Interviewer: What is the target, and where does the binder sit?

Designer: It is a DUF934 domain-containing protein from Gammaproteobacteria. The site spans helices and loops, mixing hydrophobic side chains with charged ones. Every structure and outcome here is a computed prediction, not a laboratory measurement.

Interviewer: The target sequence is: MPKLLKAGSFTIDAWRRLDADAARIADGDALLFPLPVWLARRDALLARDSSHTGIWLNGDEEPEQIAADIHRFGCIAVNFPTFMDGRGFSCGRLLRERYGFRGELRAVGDIFVDQLHFLRRCGFDAFELPDDTSLDTARNCLDAFSVHYQAACDPA

The starting design, an 88-residue minibinder, is: MSIFEIDVNDPDFFEKVLDIMASLVDEFLDKIEKNIEKYDNVDMYAVYTFLNIFLEVRRIKKKGDKEYGKELLEIAKEIYPKVKEKLR

Structure prediction before any mutation:
Amino acid sequence: MPKLLKAGSFTIDAWRRLDADAARIADGDALLFPLPVWLARRDALLARDSSHTGIWLNGDEEPEQIAADIHRFGCIAVNFPTFMDGRGFSCGRLLRERYGFRGELRAVGDIFVDQLHFLRRCGFDAFELPDDTSLDTARNCLDAFSVHYQAACDPA
Amino acid sequence: MSIFEIDVNDPDFFEKVLDIMASLVDEFLDKIEKNIEKYDNVDMYAVYTFLNIFLEVRRIKKKGDKEYGKELLEIAKEIYPKVKEKLR
């Protein structure tokens, strides 16, 4: 079970990704809509409160497609299908800087603690990390960049 | 020293790769952050992929897996010209 790092601590995750083929959408749940689901069902979802409305973007999906709705979302999760895929970093930067997203910007998928500093520089403020992640390690990685420091394994 | 000049058989291979790539990564990200409008419509895939290669080399340094490290360096060399082109 992955851990959600947010505001410097592991927190309870209120958001759930809706499966792409889900037949029903629960009004009371805080849901991350995959982009195709949002685009297909947008008109039916406009009445939802922002605290319950979010987007799940795959790393190859363009954030411009939700730009007109950017203020409707309480959370945007960006998926990193592999750790080497840099598109999620660019996606996060655009969401913050170009489209002005001010809610929770979450990095999910194949991410690791060594990326946290740079993810934060791109505008991410929430991170789904492996269950065995140490809070001290995660905090150190968020705040520090060093060639000599390998936070995932050892401090030095 | 350039990433193209690193001797893959150097006993200090990982340290040299990491020193050079860390400087490049910091330079590239700083340039993007200071020139957001210039790069607003530019696909930065290559830049962030280069960053992630650096981070993977750093992650595996402790294991001393030189064969994988050499492979990562070759990928970094391939993508570096694309990074330079995107950041012109």
């Amino acid at each position: 079970m992955p851990k959600l790092l947010k505001a410097g601590s592991f927190t309870i995750d209120a958001w759930r990704r809706l499966d792409a083929d889900a037949a029903r959408i629960a009004d009371g749940d805080a849901l991350l809509f995959p982009l195709p689901v949002w685009l297909a069902r947008r008109d039916a979802l406009l009445a939802r409160d922002s605290s319950h409305t979010g987007i799940w973007l795959n790393g190859d999906e363009e954030p411009e497609q939700i730009a007109a709705d950017i203020h409707r979302f309480g959370c945007i999760a960006v998926n990193f299908p592999t750790f080497m895929d840099g598109r999620g970093f660019s996606c996060g930067r655009l969401l913050r800087e170009r489209y002005g997203f001010r809610g929770e910007l979450r990095a999910v998928g194949d991410i690791f603690v060594d990326q946290l500093h740079f993810l934060r520089r791109c505008g991410f403020d929430a991170f789904e990390l492996p269950d065995d992640t140490s809070l001290d390690t995660a905090r150190n990685c968020l705040d520090a960049f060093s060639v000599h420091y390998q936070a995932a394994c050892d401090p030095a | 020293m350039s990433i193209f000049e690193i001797d893959v058989n150097d006993p200090d291979f990982f340290e040299k790769v990491l020193d050079i790539m860390a400087s490049l990564v910091d330079e590239f990200l700083d340039k993007i952050e200071k020139n957001i409008e210039k790069y607003d419509n530019v696909d930065m895939y290559a830049v962030y992929t280069f960053l992630n290669i650096f981070l993977e080399v750093r992650r595996i340094k402790k294991k001393g897996d030189k064969e994988y490290g050499k492979e990562l360096l070759e990928i970094a060399k391939e993508i570096y010209p694309k990074v330079k082109e995107k950041l012109r």

How do they meet?

Designer: Mainly through binder helix 3, whose Y48, L51, N52, I53 and L55 cover a patch including target M84, F89 and F118. Each design mutates the best so far, which we call the template.

Interviewer: What does M44A + T49Y do?

Designer: Binder M44, in a loop, grazes target S90, while T49 in helix 3 brushes target M84 and G86. The predicted effect is strongly positive, and this becomes the template. A44 still grazes S90, Y49 rests against M84, and binder N52 gains a hydrogen bond to M84's backbone. Less bulk in the loop or added packing could help, but neither mutation is isolated.

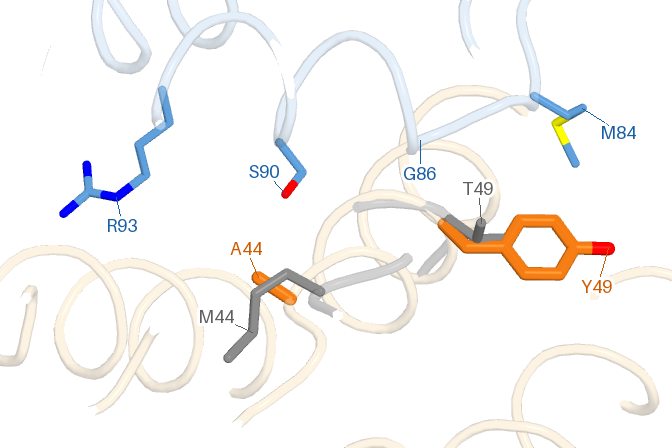
M44A + T49Y, with old side chains gray, new ones orange, and target M84, G86, S90 and R93 blue. The close-ups each come from a single predicted structure, whose polar contacts are dashed; some don't hold up in repeat predictions, and the text doesn't count them.

Interviewer: What about I75F?

Designer: Binder I75, in helix 4, has no consistent target contact. The design ranks far worse, with no reliable binding arrangement. Perhaps this template lacks room for the ring.

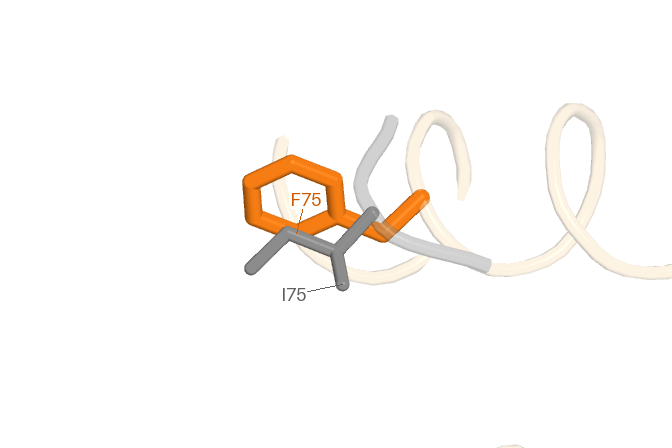
I75F, with no target residue close enough to draw.

Interviewer: And L29G?

Designer: Binder L29, in helix 1, lies against target F118 and R121. Predicted binding is far weaker, and the binder's placement becomes uncertain. Glycine removes the hydrophobic side chain and probably loosens the helix too.

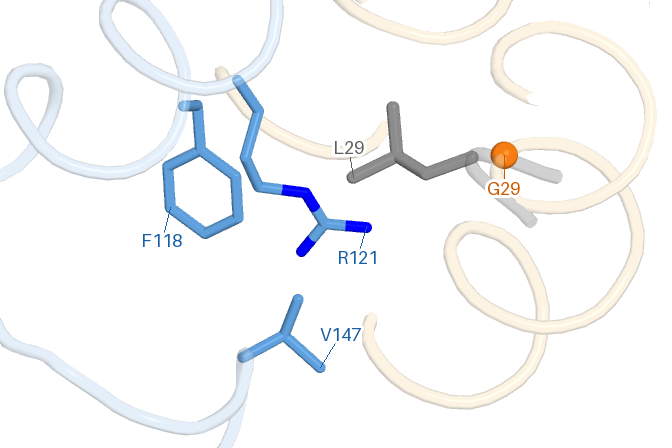
L29G laid onto the template's pose, beside target F118, R121 and V147.

Interviewer: How does D40K + Y49T fare?

Designer: In this template, binder D40 in helix 2 has no lasting target contact, and Y49 touches target M84. The pair is computed to be favorable, so both mutations carry forward. The restored T49 hydrogen-bonds to the backbone of target G86, and K40 skims target R93, L94, E97 and R98. Binder N41 and D43 gain hydrogen bonds to target R98 and S90, respectively. The loop may sit better, though either mutation could be responsible.

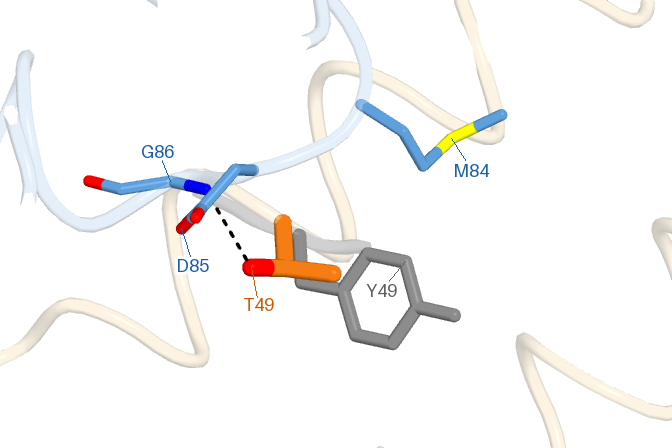
Y49T beside target M84, D85 and G86.

Interviewer: What happens with N41M + I53F?

Designer: Binder N41 makes that loop hydrogen bond to target R98, and I53 in helix 3 leans on target M84. The pair is predicted to destabilize the complex greatly, leaving no dependable pose. Methionine cannot replace the amide's hydrogen bonding, and phenylalanine may crowd M84; either could explain it.

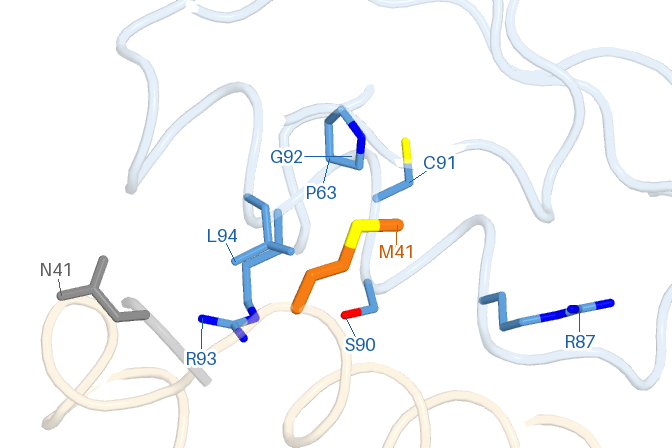
N41M laid onto the template's pose, near target residues including R87, S90, R93 and L94.

Interviewer: And L29I + L51D?

Designer: Binder L29 and L51, from helices 1 and 3, both press against target F118. The predicted effect is strongly negative, with no trustworthy placement. Burying a charge beside an aromatic ring is a plausible cost, though isoleucine's different branching may also matter.

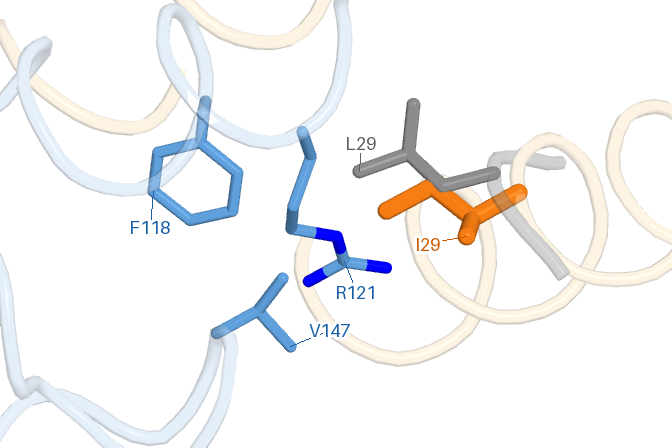
L29I laid onto the template's pose, beside target F118, R121 and V147.

Interviewer: What does I75F do on the current template?

Designer: Binder I75 again lacks a steady partner on the target. This time predicted binding is stronger, and F75 joins the template. Its ring reaches target M84, while binder A22 and L51 gain packing against target V147 and F89, respectively. The earlier template had D40 and Y49, and that tyrosine also touched M84. The two rings may compete for space, which the smaller T49 leaves free.

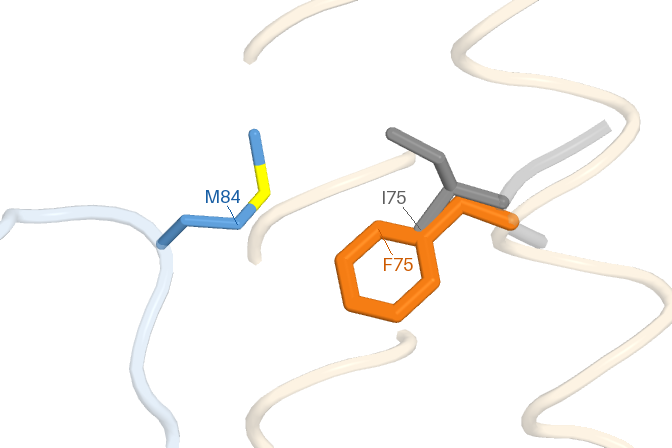
I75F beside target M84.

Interviewer: What about N41D?

Designer: Binder N41 both hydrogen-bonds to and rests against target R98. The design ranks worse, so N41 stays. D41 forms a salt bridge with R98, but binder A22 loses its packing with target H148, as does binder R58 with target Q150. The new charge pair may shift the binder at the expense of distant contacts.

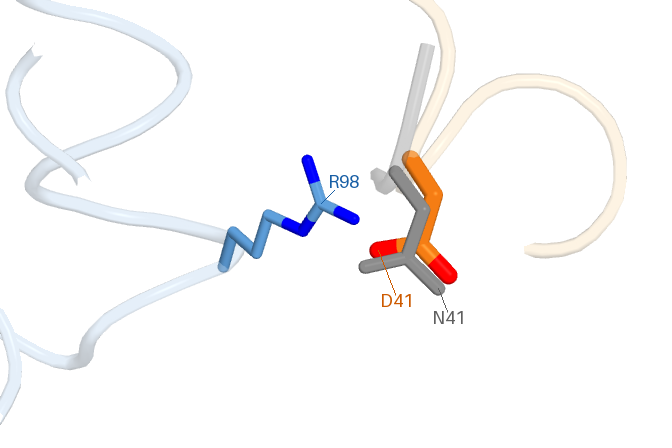
N41D beside target R98.

Interviewer: And V17L + S23D?

Designer: Both are in binder helix 1, where V17 has no regular target contact and S23 only brushes target H148. The pair is computed to be unfavorable. L17 stays out of contact and D23 hydrogen-bonds to H148, but binder N52 loses its bond to target M84's backbone, and binder L29 leaves target R121. A gain at the edge seems not to repay losses nearer the center.

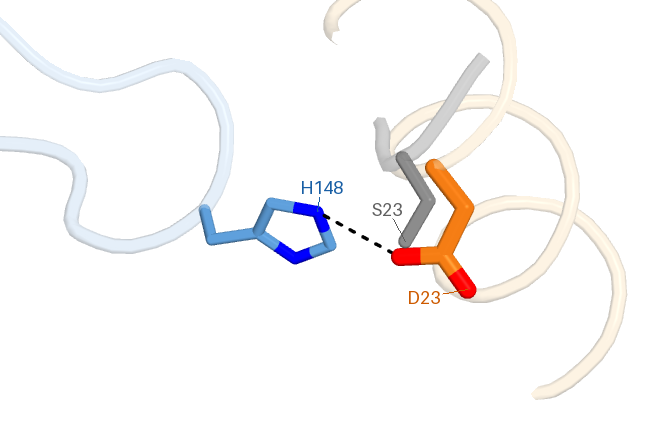
S23D beside target H148.

Interviewer: How does A46I fare?

Designer: Binder A46 sits in helix 3 without consistently touching the target. Predicted binding is much weaker. I46 makes no steady contact either, yet binder L29, N41 and L51 each lose some packing. The larger, branched side chain may disturb the binder's own fold.

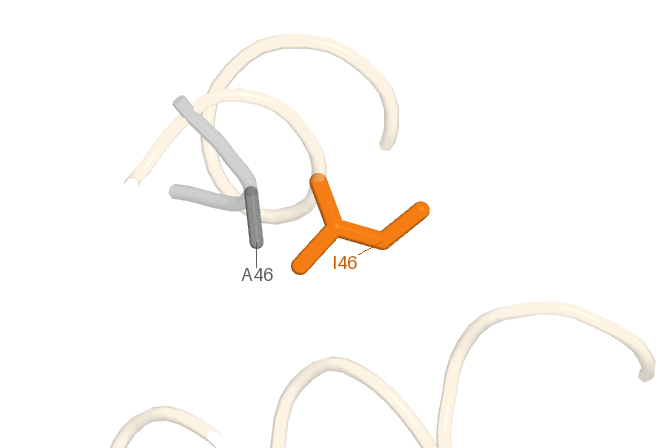
A46I, with no target residue close enough to draw.

Interviewer: What about K40N + R59A?

Designer: Binder K40 lightly touches the target around E97, and R59 in helix 3 lies against target F112. This design ranks far worse. N40 has no stable contact, and A59 merely grazes target F112 and D114. Hydrogen bonds from binder Y39 to target R93 and binder N41 to target R98 also vanish. Both shorter side chains may loosen the interface, in unknown shares.

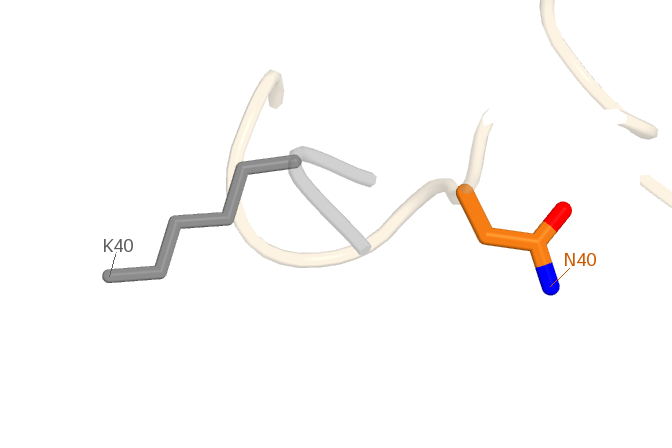
K40N, with the old binder laid onto the new pose and no target residue close enough to draw.

Interviewer: And N41D + D43H?

Designer: In the binder loop, N41 bonds to target R98, and D43 bonds to target S90 while sitting near the like-charged target E62. The pair is computed to be highly unfavorable, and no clear pose emerges. N41D already ranks worse alone; histidine may add to that by disrupting the S90 bond, despite removing a repulsion.

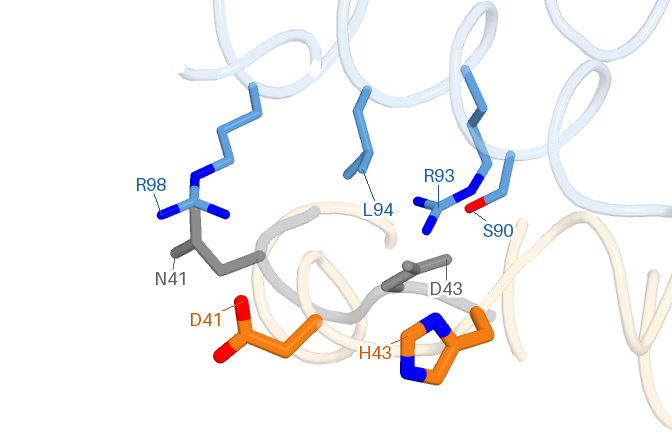
N41D + D43H laid onto the template's pose, beside target S90, R93, L94 and R98.

Interviewer: What does Y39A do?

Designer: Binder Y39, in helix 2, hydrogen-bonds through its backbone to target R93. The mutation is predicted to destabilize the complex substantially. A39 loses that bond, and binder N41 lets go of target R98, although helix 3 gains contacts with target F112 and D114. Alanine has the same backbone atoms, so the ring probably helps hold this segment in position.

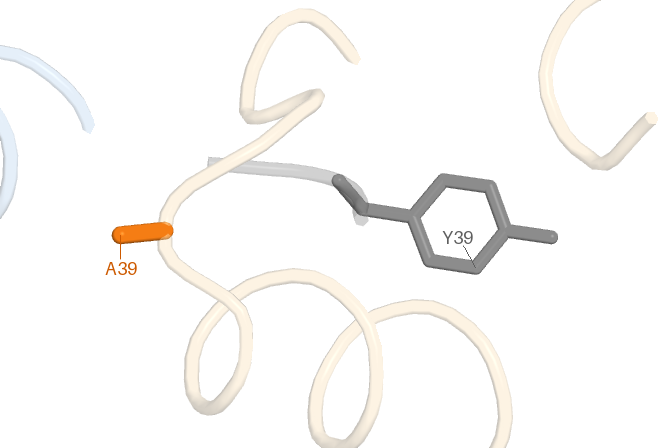
Y39A, with the old binder laid onto the new pose and no target residue close enough to draw.

Interviewer: And R58P?

Designer: Binder R58, in helix 3, hydrogen-bonds to the backbone of target V147 and meets target Q150 through packing and a backbone hydrogen bond. The predicted effect is sharply negative, with no convincing placement. Proline removes the long side chain and likely distorts the helix.

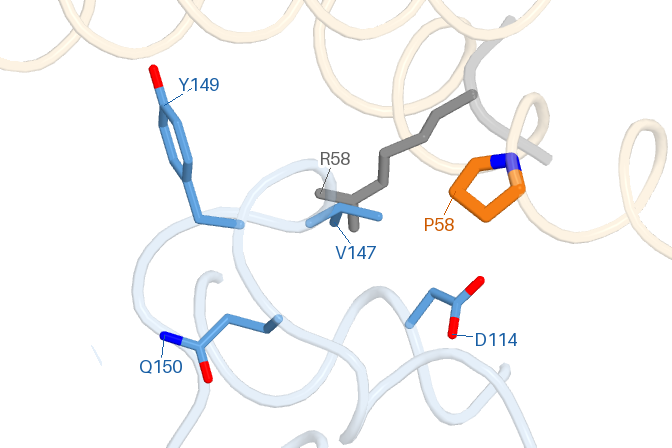
R58P beside target D114, V147, Y149 and Q150.

Interviewer: How about A44Y + R58K?

Designer: The backbone of binder A44 bonds to target S90, while R58 holds target V147 and Q150. Predicted binding is far weaker. Y44 keeps its bond and adds packing against target S90 and R93; K58 keeps the V147 bond and Q150 packing but loses the Q150 bond. Binder Y39 and V42 both lose backbone bonds to R93. Tyrosine may wedge the loop away, though lysine could contribute.

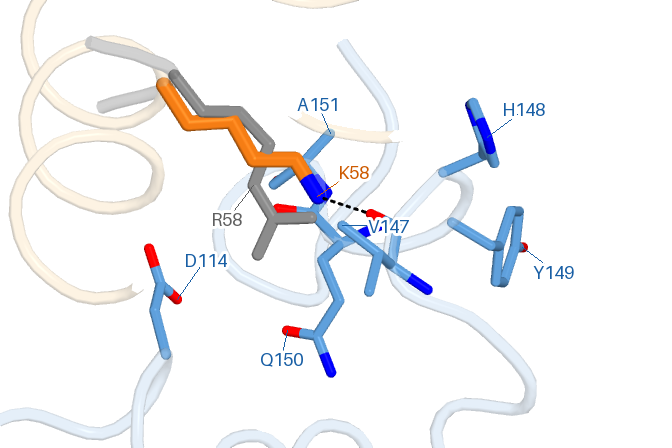
R58K beside target residues including D114, V147, H148 and Q150.

Interviewer: And I53Y + R59K?

Designer: In binder helix 3, I53 contacts target M84 and R59 contacts target F112. The design ranks much worse, and its pose is unresolved. As with I53F, a ring may crowd M84, but neither aromatic mutation appears alone.

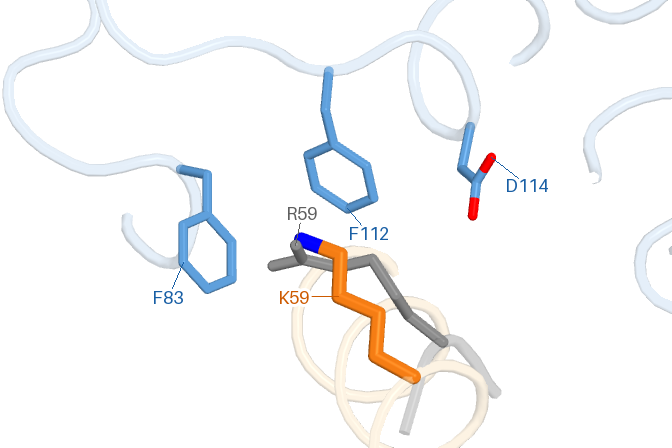
R59K laid onto the template's pose, beside target F83, F112 and D114.

Interviewer: Which design ranks best overall?

Designer: The one carrying D40K + M44A + I75F, which ranks far better than the start and has a confidently predicted interface.

Its sequence is: MSIFEIDVNDPDFFEKVLDIMASLVDEFLDKIEKNIEKYKNVDAYAVYTFLNIFLEVRRIKKKGDKEYGKELLEFAKEIYPKVKEKLR

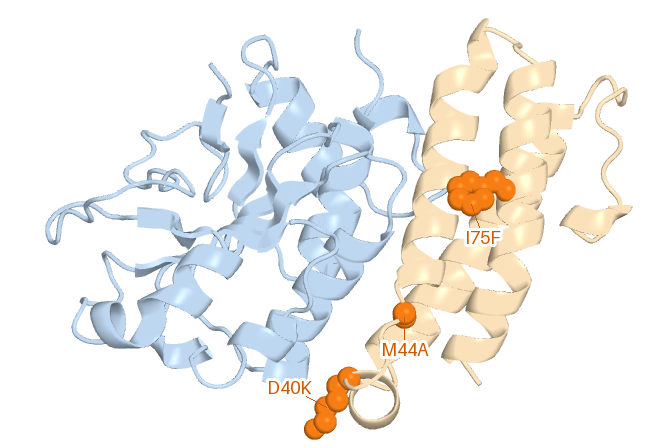
The whole final complex, with the target pale blue, the binder pale orange, and the side chains of D40K + M44A + I75F as orange spheres.

Interviewer: What does this target want from a binder?

Designer: The predictions favor a hydrophobic center: binder L29 and L51 against target F118, binder Y48 against target F89, and binder I53 and F75 against target M84, apparently with a small residue such as threonine at binder position 49.

They also favor well-placed polar groups. Binder N52 bonds to target Q115 and the backbone of F83 and M84. Binder residues 39 to 44 hold target S90, R93 and R98, with tyrosine preferred over alanine at 39 and asparagine over aspartate at 41. Farther along, the long side chains of binder R58 and R59 reach target V147 and F112, respectively.

The predictions argue against glycine at binder position 29, proline at 58 and isoleucine at 46. Less certainly, since these come from paired mutations, they discourage a negative charge at 51 and aromatic rings at 44 or 53.